Shaping a minibinder against a marine worm globin

The target is an extracellular globin from the marine worm Platynereis dumerilii. The site in question is mostly helical, bordered by loops, and mixes hydrophobic side chains with histidines and charged residues. Every structure and binding outcome here comes from computer prediction, not from an experiment.

The target sequence is: MNGITVFLILAMASASLADDCTQLDMIKVKHQWAEVYGVESNRQEFGLAVFKRFFVIHPDRSLFVNVHGDNVYSPEFQAHVARVLAGVDILISSMDQEAIFKAAQKHYADFHKSKFGEVPLVEFGTAMRDVLPKYVGLRNYDNDSWSRCYAYITSKVE

The 65-residue starting binder is: MTEKEVLLRGFRDLKQAERIPPLESAKPLLPEEEVEKMSVEEILAYFEELSEKGYFYFFFFFSSS

In silico complex, binder last:
């Protein structure tokens, strides 16, 4: 059973299909993401804010030693942030294009499992959603759509 | 937006970050023009190679090997 109660909902075959990242959710998420990532001057600031928030939620930086996670302003960590955001952008930009999304998603999941085992994806998603309202606008930001689509992006597909 | 256009946007964004060197390797990224000639399958294979060198980590730069 994946995600404690998620499989129970899926086994019910009900309006819980609407609990998944829907086409409407994808349109909303992709539009809001473009407001954040499509503005080049925002990318570094957004990514840094996400990781600063992430390190509050998940203070153990030991897995980031090789990218100088003890100094988030270092060139090495800035490069890490840029690479993370490029990966996130590929997944968000392709999530409504099943063939390419499934390939990218599988690669992303397999890579993280093979290299790190368990990764704090839930905490990273929380950090990202804590930061997004500043860039999207509090009244425009749809936390439920982002939560569903983040879960879709980070799900294991086997 | 097409599948290839999505992948090319991701590559262009990675090229912009190339000025900040990776910790392990100085191997340069391919010119955009060469990646533009690739099929979607070739671009995905190239991205797999880049990911092993740390260009597409979600949370971590290096694996402990």
């Amino acid at each position: 059973m994946n995600g404690i109660t998620v499989f129970l909902i899926l086994a019910m075959a009900s309006a819980s299909l609407a609990d998944d990242c829907t086409q409407l959710d994808m349109i909303k998420v992709k539009h809001q993401w473009a407001e954040v990532y499509g503005v080049e001057s925002n990318r570094q600031e957004f990514g840094l804010a996400v990781f600063k928030r992430f390190f509050v939620i998940h203070p153990d930086r030991s897995l980031f030693v090789n990218v100088h996670g003890d100094n988030v302003y270092s060139p090495e960590f800035q490069a890490h942030v840029a690479r993370v955001l490029a990966g996130v952008d590929i997944l968000i930009s392709s999530m409504d294009q099943e063939a390419i999304f499934k390939a990218a998603q599988k690669h992303y999941a397999d890579f993280h499992k093979s290299k790190f085992g368990e990764v704090p994806l839930v905490e990273f998603g929380t950090a990202m959603r804590d930061v997004l309202p500043k860039y999207v606008g509090l009244r425009n930001y749809d936390n439920d759509s982002w939560s569903r689509c983040y879960a879709y992006i980070t799900s294991k597909v086997e | 937006m097409t599948e290839k256009e999505v992948l090319l946007r991701g590559f262009r964004d990675l090229k912009q970050a190339e000025r900040i060197p990776p910790l392990e390797s100085a191997k340069p990224l391919l010119p955009e023009e060469e990646v533009e000639k690739m099929s979607v399958e070739e671009i995905l294979a190239y991205f797999e190679e880049l990911s092993e060198k740390g260009y597409f980590y979600f949370f971590f730069f290096f694996s402990s090997s």

Each trial mutates the best binder so far, called the reference. The starting design is the first reference. It has no dependable predicted pose on the target, so its residues have no known partners.

The first trial makes Ile20Leu in the binder's first helix, plus Gly54Gln, Phe58Trp and Phe62Glu in its aromatic tail. Is this variant predicted to bind more strongly than the reference? No, about equally. Even with a larger ring and a new charge in the tail, its placement stays uncertain, and the reference stands.

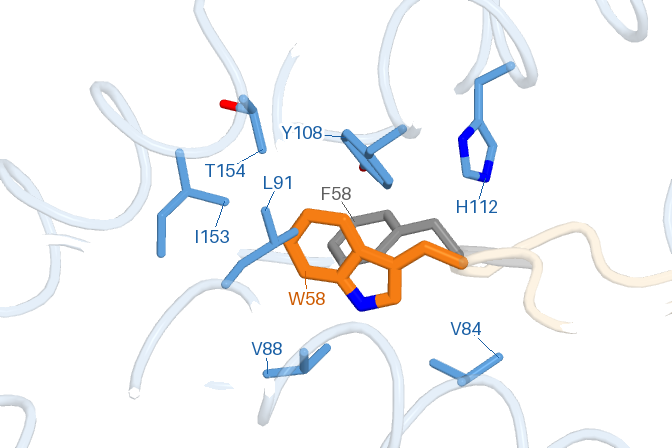
Phe58Trp with target Val88, Tyr108 and His112; in all close-ups the old side chain is gray, the new one orange and target residues blue. Dashes in these pictures mark polar contacts in a single prediction; the text counts only contacts that most of the models share.

Next come Met1Val at the binder's tip and Gly54Lys, Phe58Leu and Phe59Lys in the tail. Is the modelled binding tighter or looser? Looser. Trading two rings for leucine and a charged lysine may cost useful hydrophobic surface, but there is no reliable pose to confirm that.

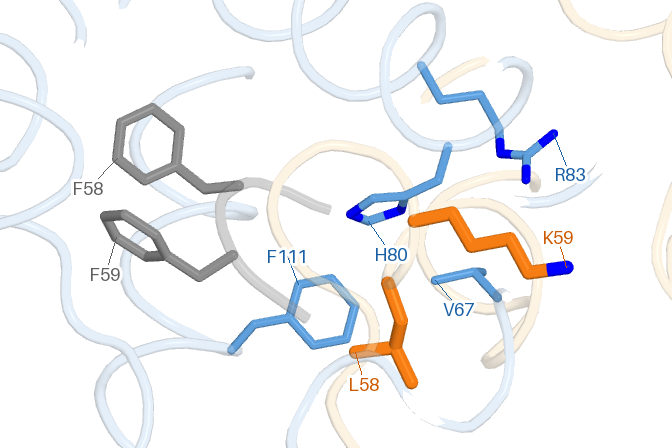
Phe59Lys and Phe58Leu with target His80, Arg83 and Phe111, the old binder laid onto the new pose.

Leu7Gln makes a first-helix position polar, while Phe56Ile, Phe59Tyr and Phe61Val rework the tail. Should we expect a boost in binding? No, a decline is predicted. The set reduces hydrophobic bulk, though with the pose unresolved no one mutation can be blamed.

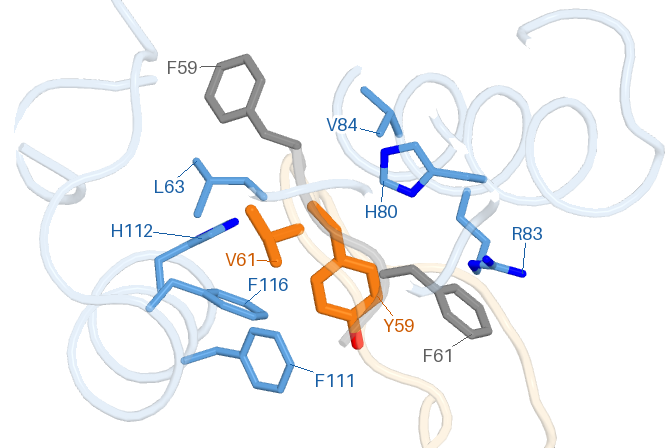
Phe59Tyr and Phe61Val with target Leu63, His80 and Phe116.

Glu3Pro puts proline near the start of the first helix, Pro22Arg removes one from the following loop, and Phe59Leu and Ser64Gly alter the tail. What is the computed verdict: tighter, looser or the same? The same. The binder remains unplaced, and a smaller hydrophobic residue at 59 shows no clear cost in this company.

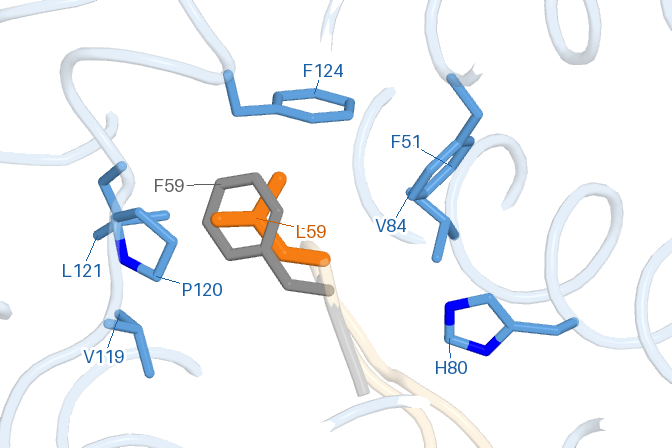
Phe59Leu with target Phe51, Val119, Leu121 and Phe124.

Gln16Asp and Ile20Gln make the end of the first helix more acidic and polar. Do they weaken predicted binding? No, it looks unaffected. The added polarity brings no trustworthy pose, and the pair is set aside.

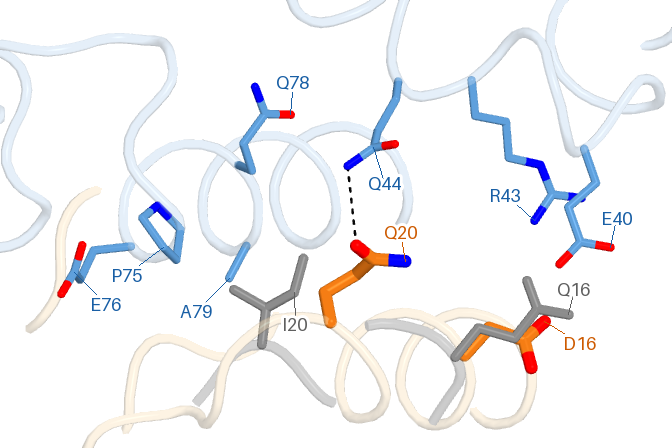
Ile20Gln and Gln16Asp with target Arg43, Pro75 and Ala79.

In the tail, Phe59Tyr adds a hydroxyl and Phe62Ile swaps a ring for a branched chain. Is modelled binding better afterward, or not? Not better, essentially unchanged, and still without a firm pose. Tyr59 also appeared in the weaker third trial, which suggests that loss involved the other mutations.

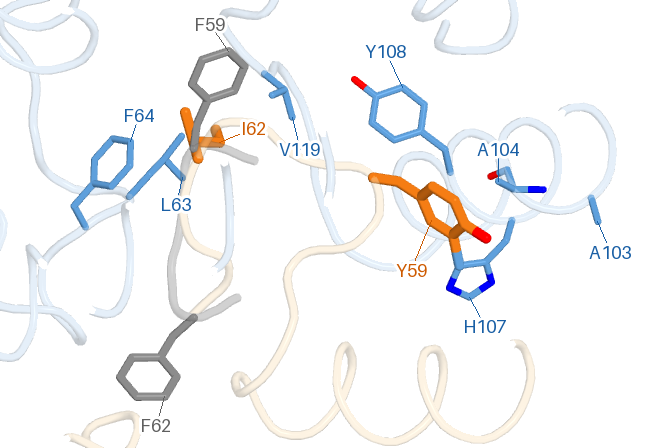
Phe59Tyr and Phe62Ile with target Leu63, His107 and Tyr108, the old binder laid onto the new pose.

Glu3Ala, Leu7Phe and Ala17Pro change the first helix, and Phe60Asn makes a tail position polar. Is this a stronger binder in the prediction? No, a weaker one. Proline tends to disrupt a helix and asparagine gives up an oily ring, so either could contribute, but no dependable contacts settle it.

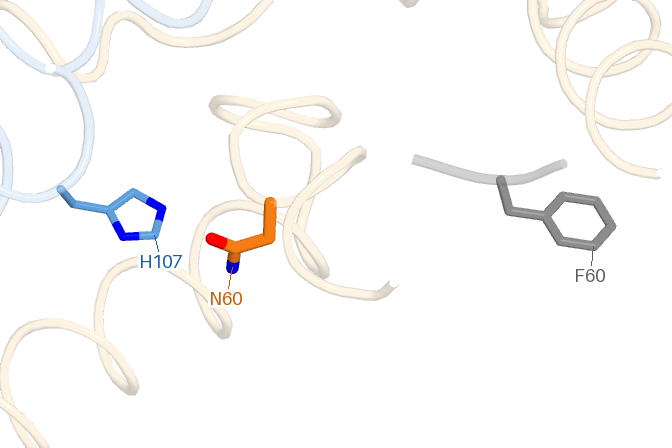
Phe60Asn with target His107, the old binder laid onto the new pose.

Leu7Asn, Arg9Glu and Asp13Glu leave the first helix more polar and negative, and Tyr57His shrinks a tail ring. Relative to the reference, is the variant computed to be tighter or looser? Looser, again with no settled pose. Every set replacing Leu7 has now lost ground, a hint that leucine suits this position, although it never changes alone.

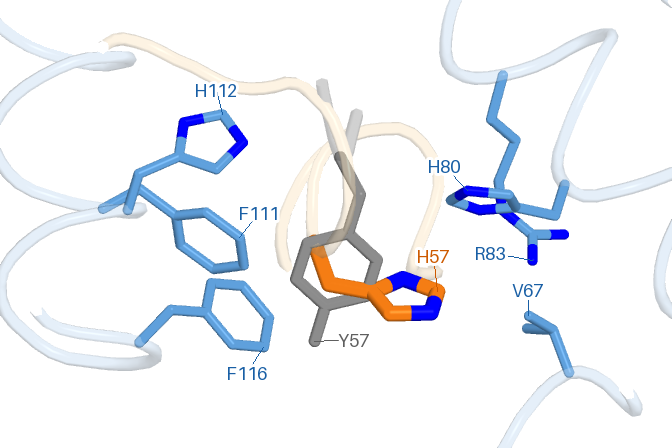
Tyr57His with target His80, Arg83 and Phe111.

Phe47Trp and Glu48Asp sit in the binder's third helix, with Gly54Ala and Phe60Leu in the tail. Should we expect these to improve binding? No, the prediction falls. Contacts offer no explanation, but both sets that remove the Phe60 ring fare worse, so it may be worth keeping.

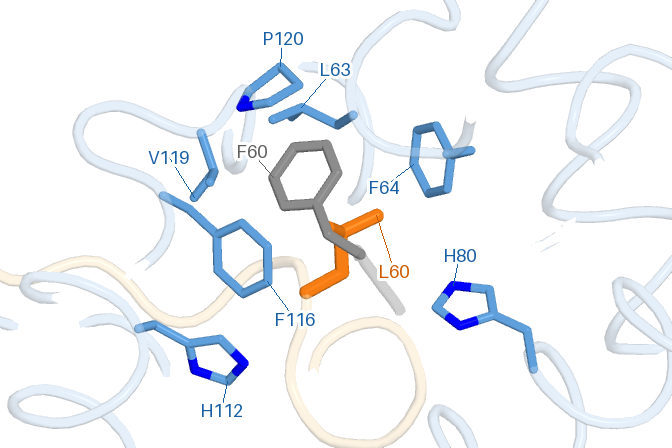
Phe60Leu with target Leu63, Phe64 and Phe116.

Gly54Ser makes the approach to the tail less flexible, and Phe58Ile replaces a ring with a smaller hydrophobic group. Tighter, looser or the same in the model? The same. This poorly placed binder seems to tolerate isoleucine at 58, which says little about what a docked one would need.

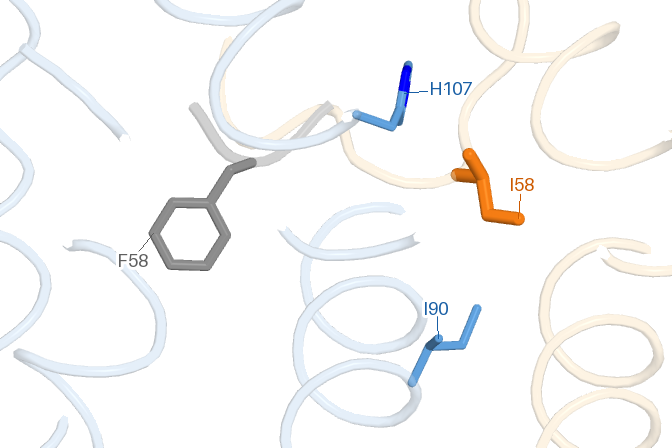
Phe58Ile with target Ile90 and His107, the old binder laid onto the new pose.

Leu14Ala trims the first helix, Leu23Trp enlarges a loop residue, and Tyr57Arg and Phe59Trp add charge and bulk to the tail. Does this weaken computed binding? No, it stays about level. The bigger rings fail to anchor the binder in a clear position.

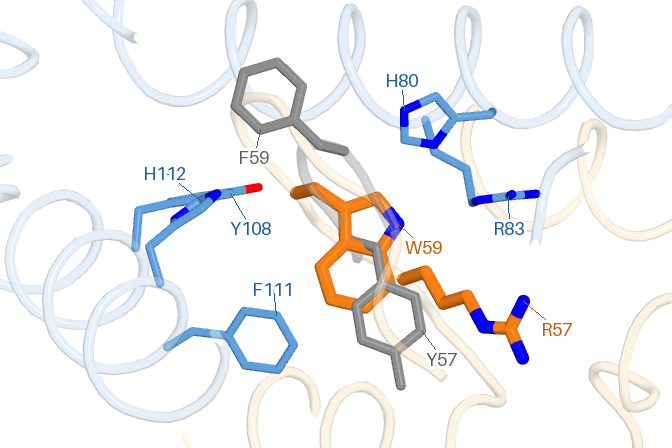
Phe59Trp and Tyr57Arg with target His80, Arg83 and Phe111, the old binder laid onto the new pose.

Leu14Phe puts a ring on the first helix, and Phe61Tyr adds a hydroxyl in the tail. Is predicted binding better, or not? Not better, just similar. The pose remains doubtful, and neither mutation is kept.

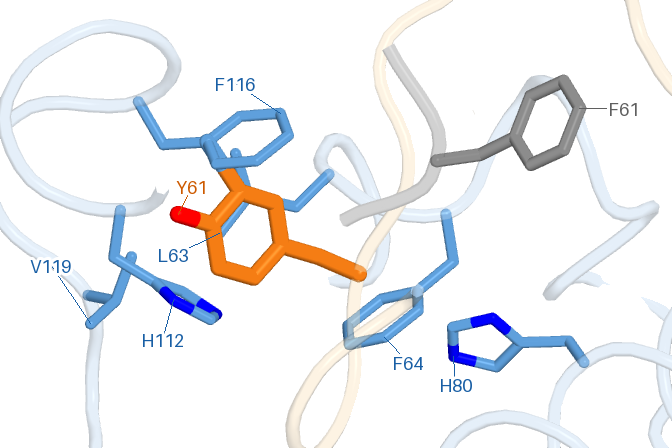
Phe61Tyr with target Leu63, His80 and Phe116, the old binder laid onto the new pose.

Asp13Leu removes a negative charge from the first helix, and Gln16Lys adds a positive one. Is the variant a stronger predicted binder? No, it is roughly equivalent. The charge shift produces no credible pose, so the starting design remains the reference.

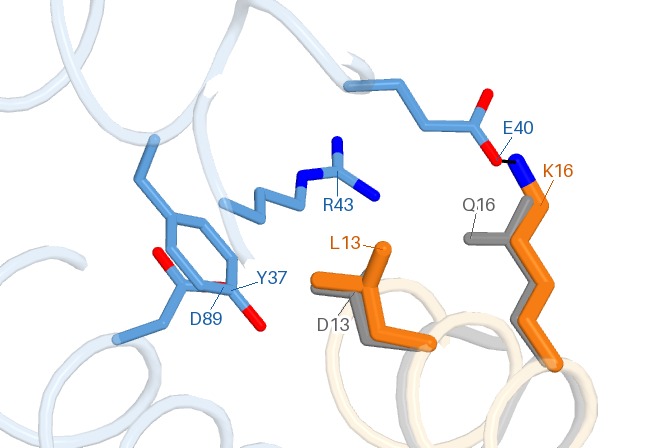
Asp13Leu and Gln16Lys with target Tyr37, Glu40, Arg43 and Asp89.

Pro21Ala changes the loop just past the first helix, and Phe61Tyr changes the tail. Neither old residue has a known partner. Is the modelled binding tighter or looser? Far tighter, and this becomes the reference.

The binder now has a well-defined pose. Its Ala21 rests against target Pro75 and Glu76 and forms a backbone hydrogen bond with target Arg83, while its Tyr61 lies against target Asn66 and Val67. Alanine allows backbone shapes that proline forbids, which may let the loop settle. Phe61Tyr brought no gain alongside Leu14Phe, so Pro21Ala is the tempting explanation, but it is never tested alone and the pair may work together.

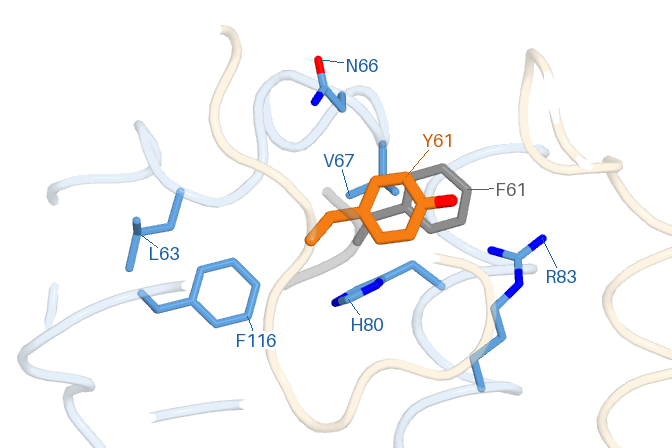
Phe61Tyr with target Leu63, Asn66, Val67 and Arg83.

On this new reference come Glu3Ala and Tyr55Ile. Binder Glu3 lies against target Gln97 and Ile100, with a backbone hydrogen bond to Gln97, while binder Tyr55 only grazes target Arg83. Should we expect a boost? No, little change is predicted, and the reference stays.

Ala3 keeps the hydrogen bond and the Ile100 contact, and Ile55 remains marginal. Elsewhere, binder Phe59 gains a backbone hydrogen bond to target His112, while binder Val6 and Phe58 lose touch with target Ile100 and His107, respectively. Neither old side chain seems essential, as fits a bond made through the backbone and a glancing contact.

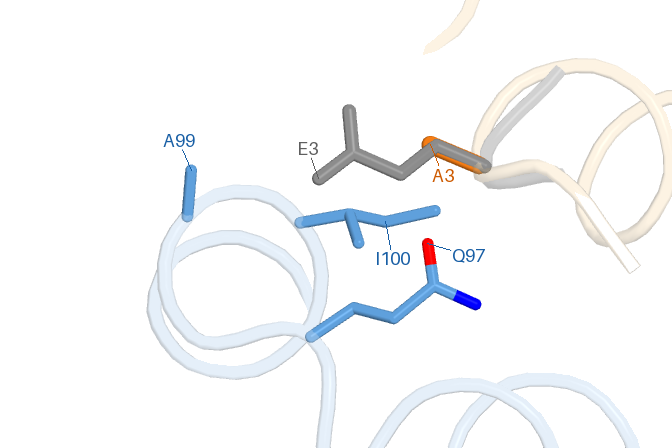
Glu3Ala with target Gln97, Ala99 and Ile100.

The next trial combines Arg9Gly, Asp13Lys, Glu48Asp and Ser51Ile. Binder Arg9 forms a salt bridge with target Asp89, hydrogen-bonds to Ser93 and leans on Tyr37, though it sits near the like charge of Arg43. Binder Asp13 pairs with that Arg43 and hydrogen-bonds to Tyr37, but lies close to the negative Asp89. In the third helix, Glu48 brushes target His107 and Ser51 hydrogen-bonds to it. What is the predicted verdict? Much looser, so none is kept.

Gly9 holds no steady contact, and Lys13 sets a positive charge beside target Arg43. Ile51 touches target His107 and Phe111 but loses the hydrogen bond, although Asp48 gains one to His107. The binder also loses its Glu3 bond to Gln97 and its Phe58 contact with His107. Lost polar pairings, charge repulsion and a helix-loosening glycine could all contribute.

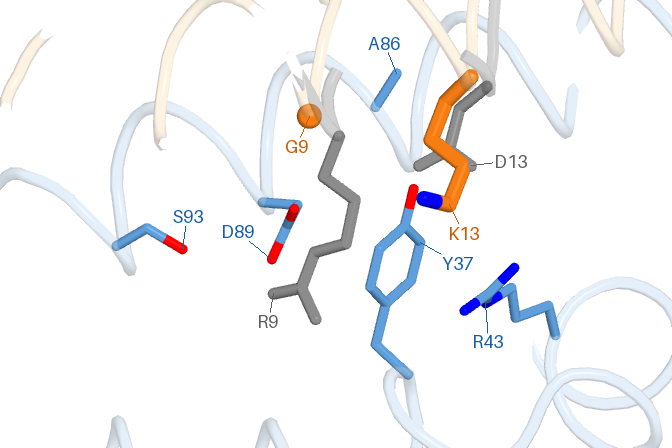
Asp13Lys and Arg9Gly with target Tyr37, Arg43, Asp89 and Ser93.

Glu3Ala returns with Asp13Gln, Glu48Lys and Phe62Tyr. As before, binder Glu3 meets target Gln97 and Ile100, Asp13 sits among Tyr37, Arg43 and Asp89, and Glu48 skims His107. Binder Phe62 rests on target Lys115. Does this set weaken binding? No, it is predicted to strengthen it, and all four mutations enter the reference.

Ala3 retains its Gln97 bond and Ile100 contact. Gln13 lies against target Arg43, giving up the salt bridge and the Tyr37 contact but also the repulsion from Asp89. Lys48 settles against target His107, and Tyr62 shifts to target Asn66. Binder Phe58 leaves His107 and Tyr61 leaves Val67. A neutral residue may suit position 13, between opposite target charges, but the credit cannot be divided. Glu3Ala gave no gain in its earlier pairing on this pose.

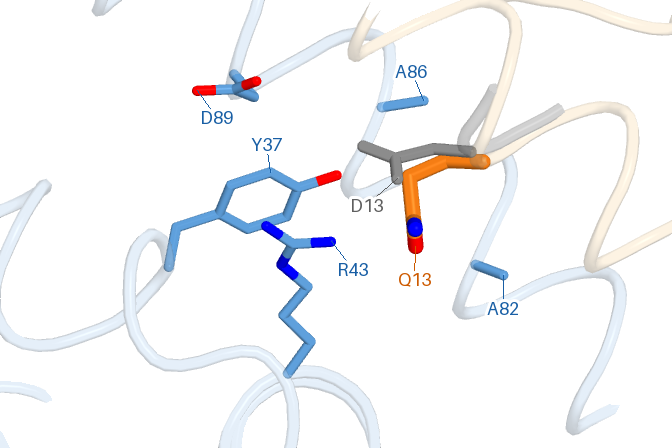
Asp13Gln with target Tyr37, Arg43 and Asp89.

Gln13Leu, Leu14Val and Ala17Pro now alter the first helix, and Ser51Ile the third. Binder Gln13 touches target Arg43, Leu14 touches Arg83, Ala17 touches Ala79 and Arg83, and Ser51 hydrogen-bonds to His107. Is computed binding better, or not? It is far worse, and the binder no longer has a reliable pose.

Proline may distort the helix where it meets the target, and isoleucine cannot supply serine's hydroxyl. Ala17Pro and Ser51Ile each appeared in an earlier losing set too, though neither is ever isolated.

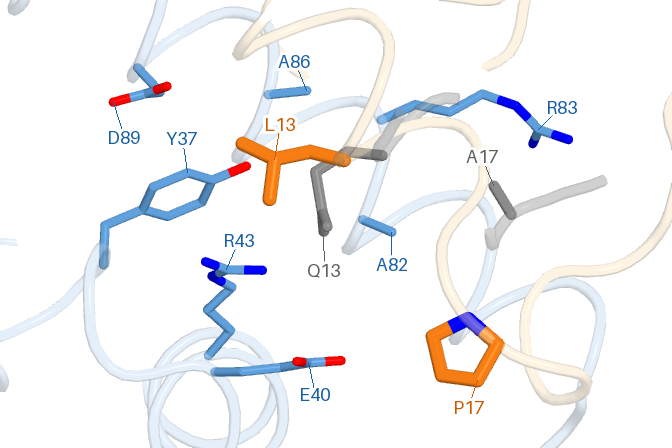
Gln13Leu and Ala17Pro with target Arg43, Ala82, Arg83 and Asp89.

The best design overall therefore carries Glu3Ala, Asp13Gln, Pro21Ala, Glu48Lys, Phe61Tyr and Phe62Tyr. It has a confidently modelled interface and is predicted to bind far better than the start.

Its sequence is: MTAKEVLLRGFRQLKQAERIAPLESAKPLLPEEEVEKMSVEEILAYFKELSEKGYFYFFFYYSSS

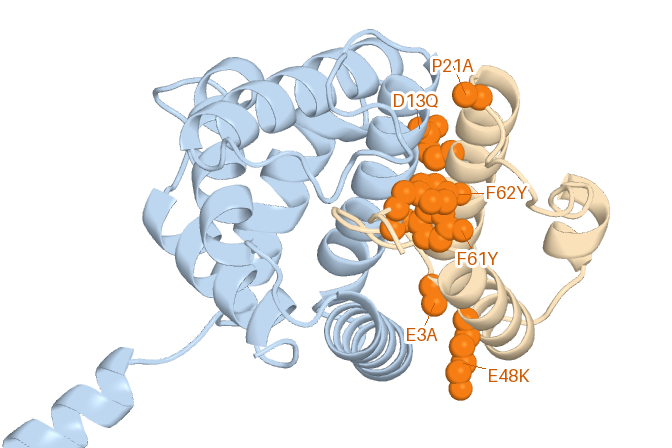
The final complex, with the target pale blue, the binder pale orange and side chains that differ from the start as orange spheres.

The predictions favor a binder that covers this globin's hydrophobic surface with an aromatic tail. Binder Phe58 meets target Val88, Tyr108 and Leu121, Phe59 meets Val119, Leu121 and Phe124, and Phe60 meets Leu63, Phe64 and Phe116. The backbones of Phe58 and Phe59 also hydrogen-bond to target His112 and His80, respectively. Binder Val6, Phe47 and Phe56 cover target Ile90, and Leu7 covers Ile100. These roles come from the final pose, as none of these residues is mutated once the binder is placed.

Around that core, the predictions favor arginine at binder position 9 for target Asp89 and Ser93, neutral glutamine at 13 beside target Arg43, and small alanines at 17 and 21, against target Ala79 and Pro75. Target His107 appears well served by a hydrogen-bonding serine at binder position 51 and lysine at 48. The changes to avoid, all judged from combined mutations, are proline at 17, glycine at 9, lysine at 13, isoleucine at 51, and replacing Leu7 or Phe60.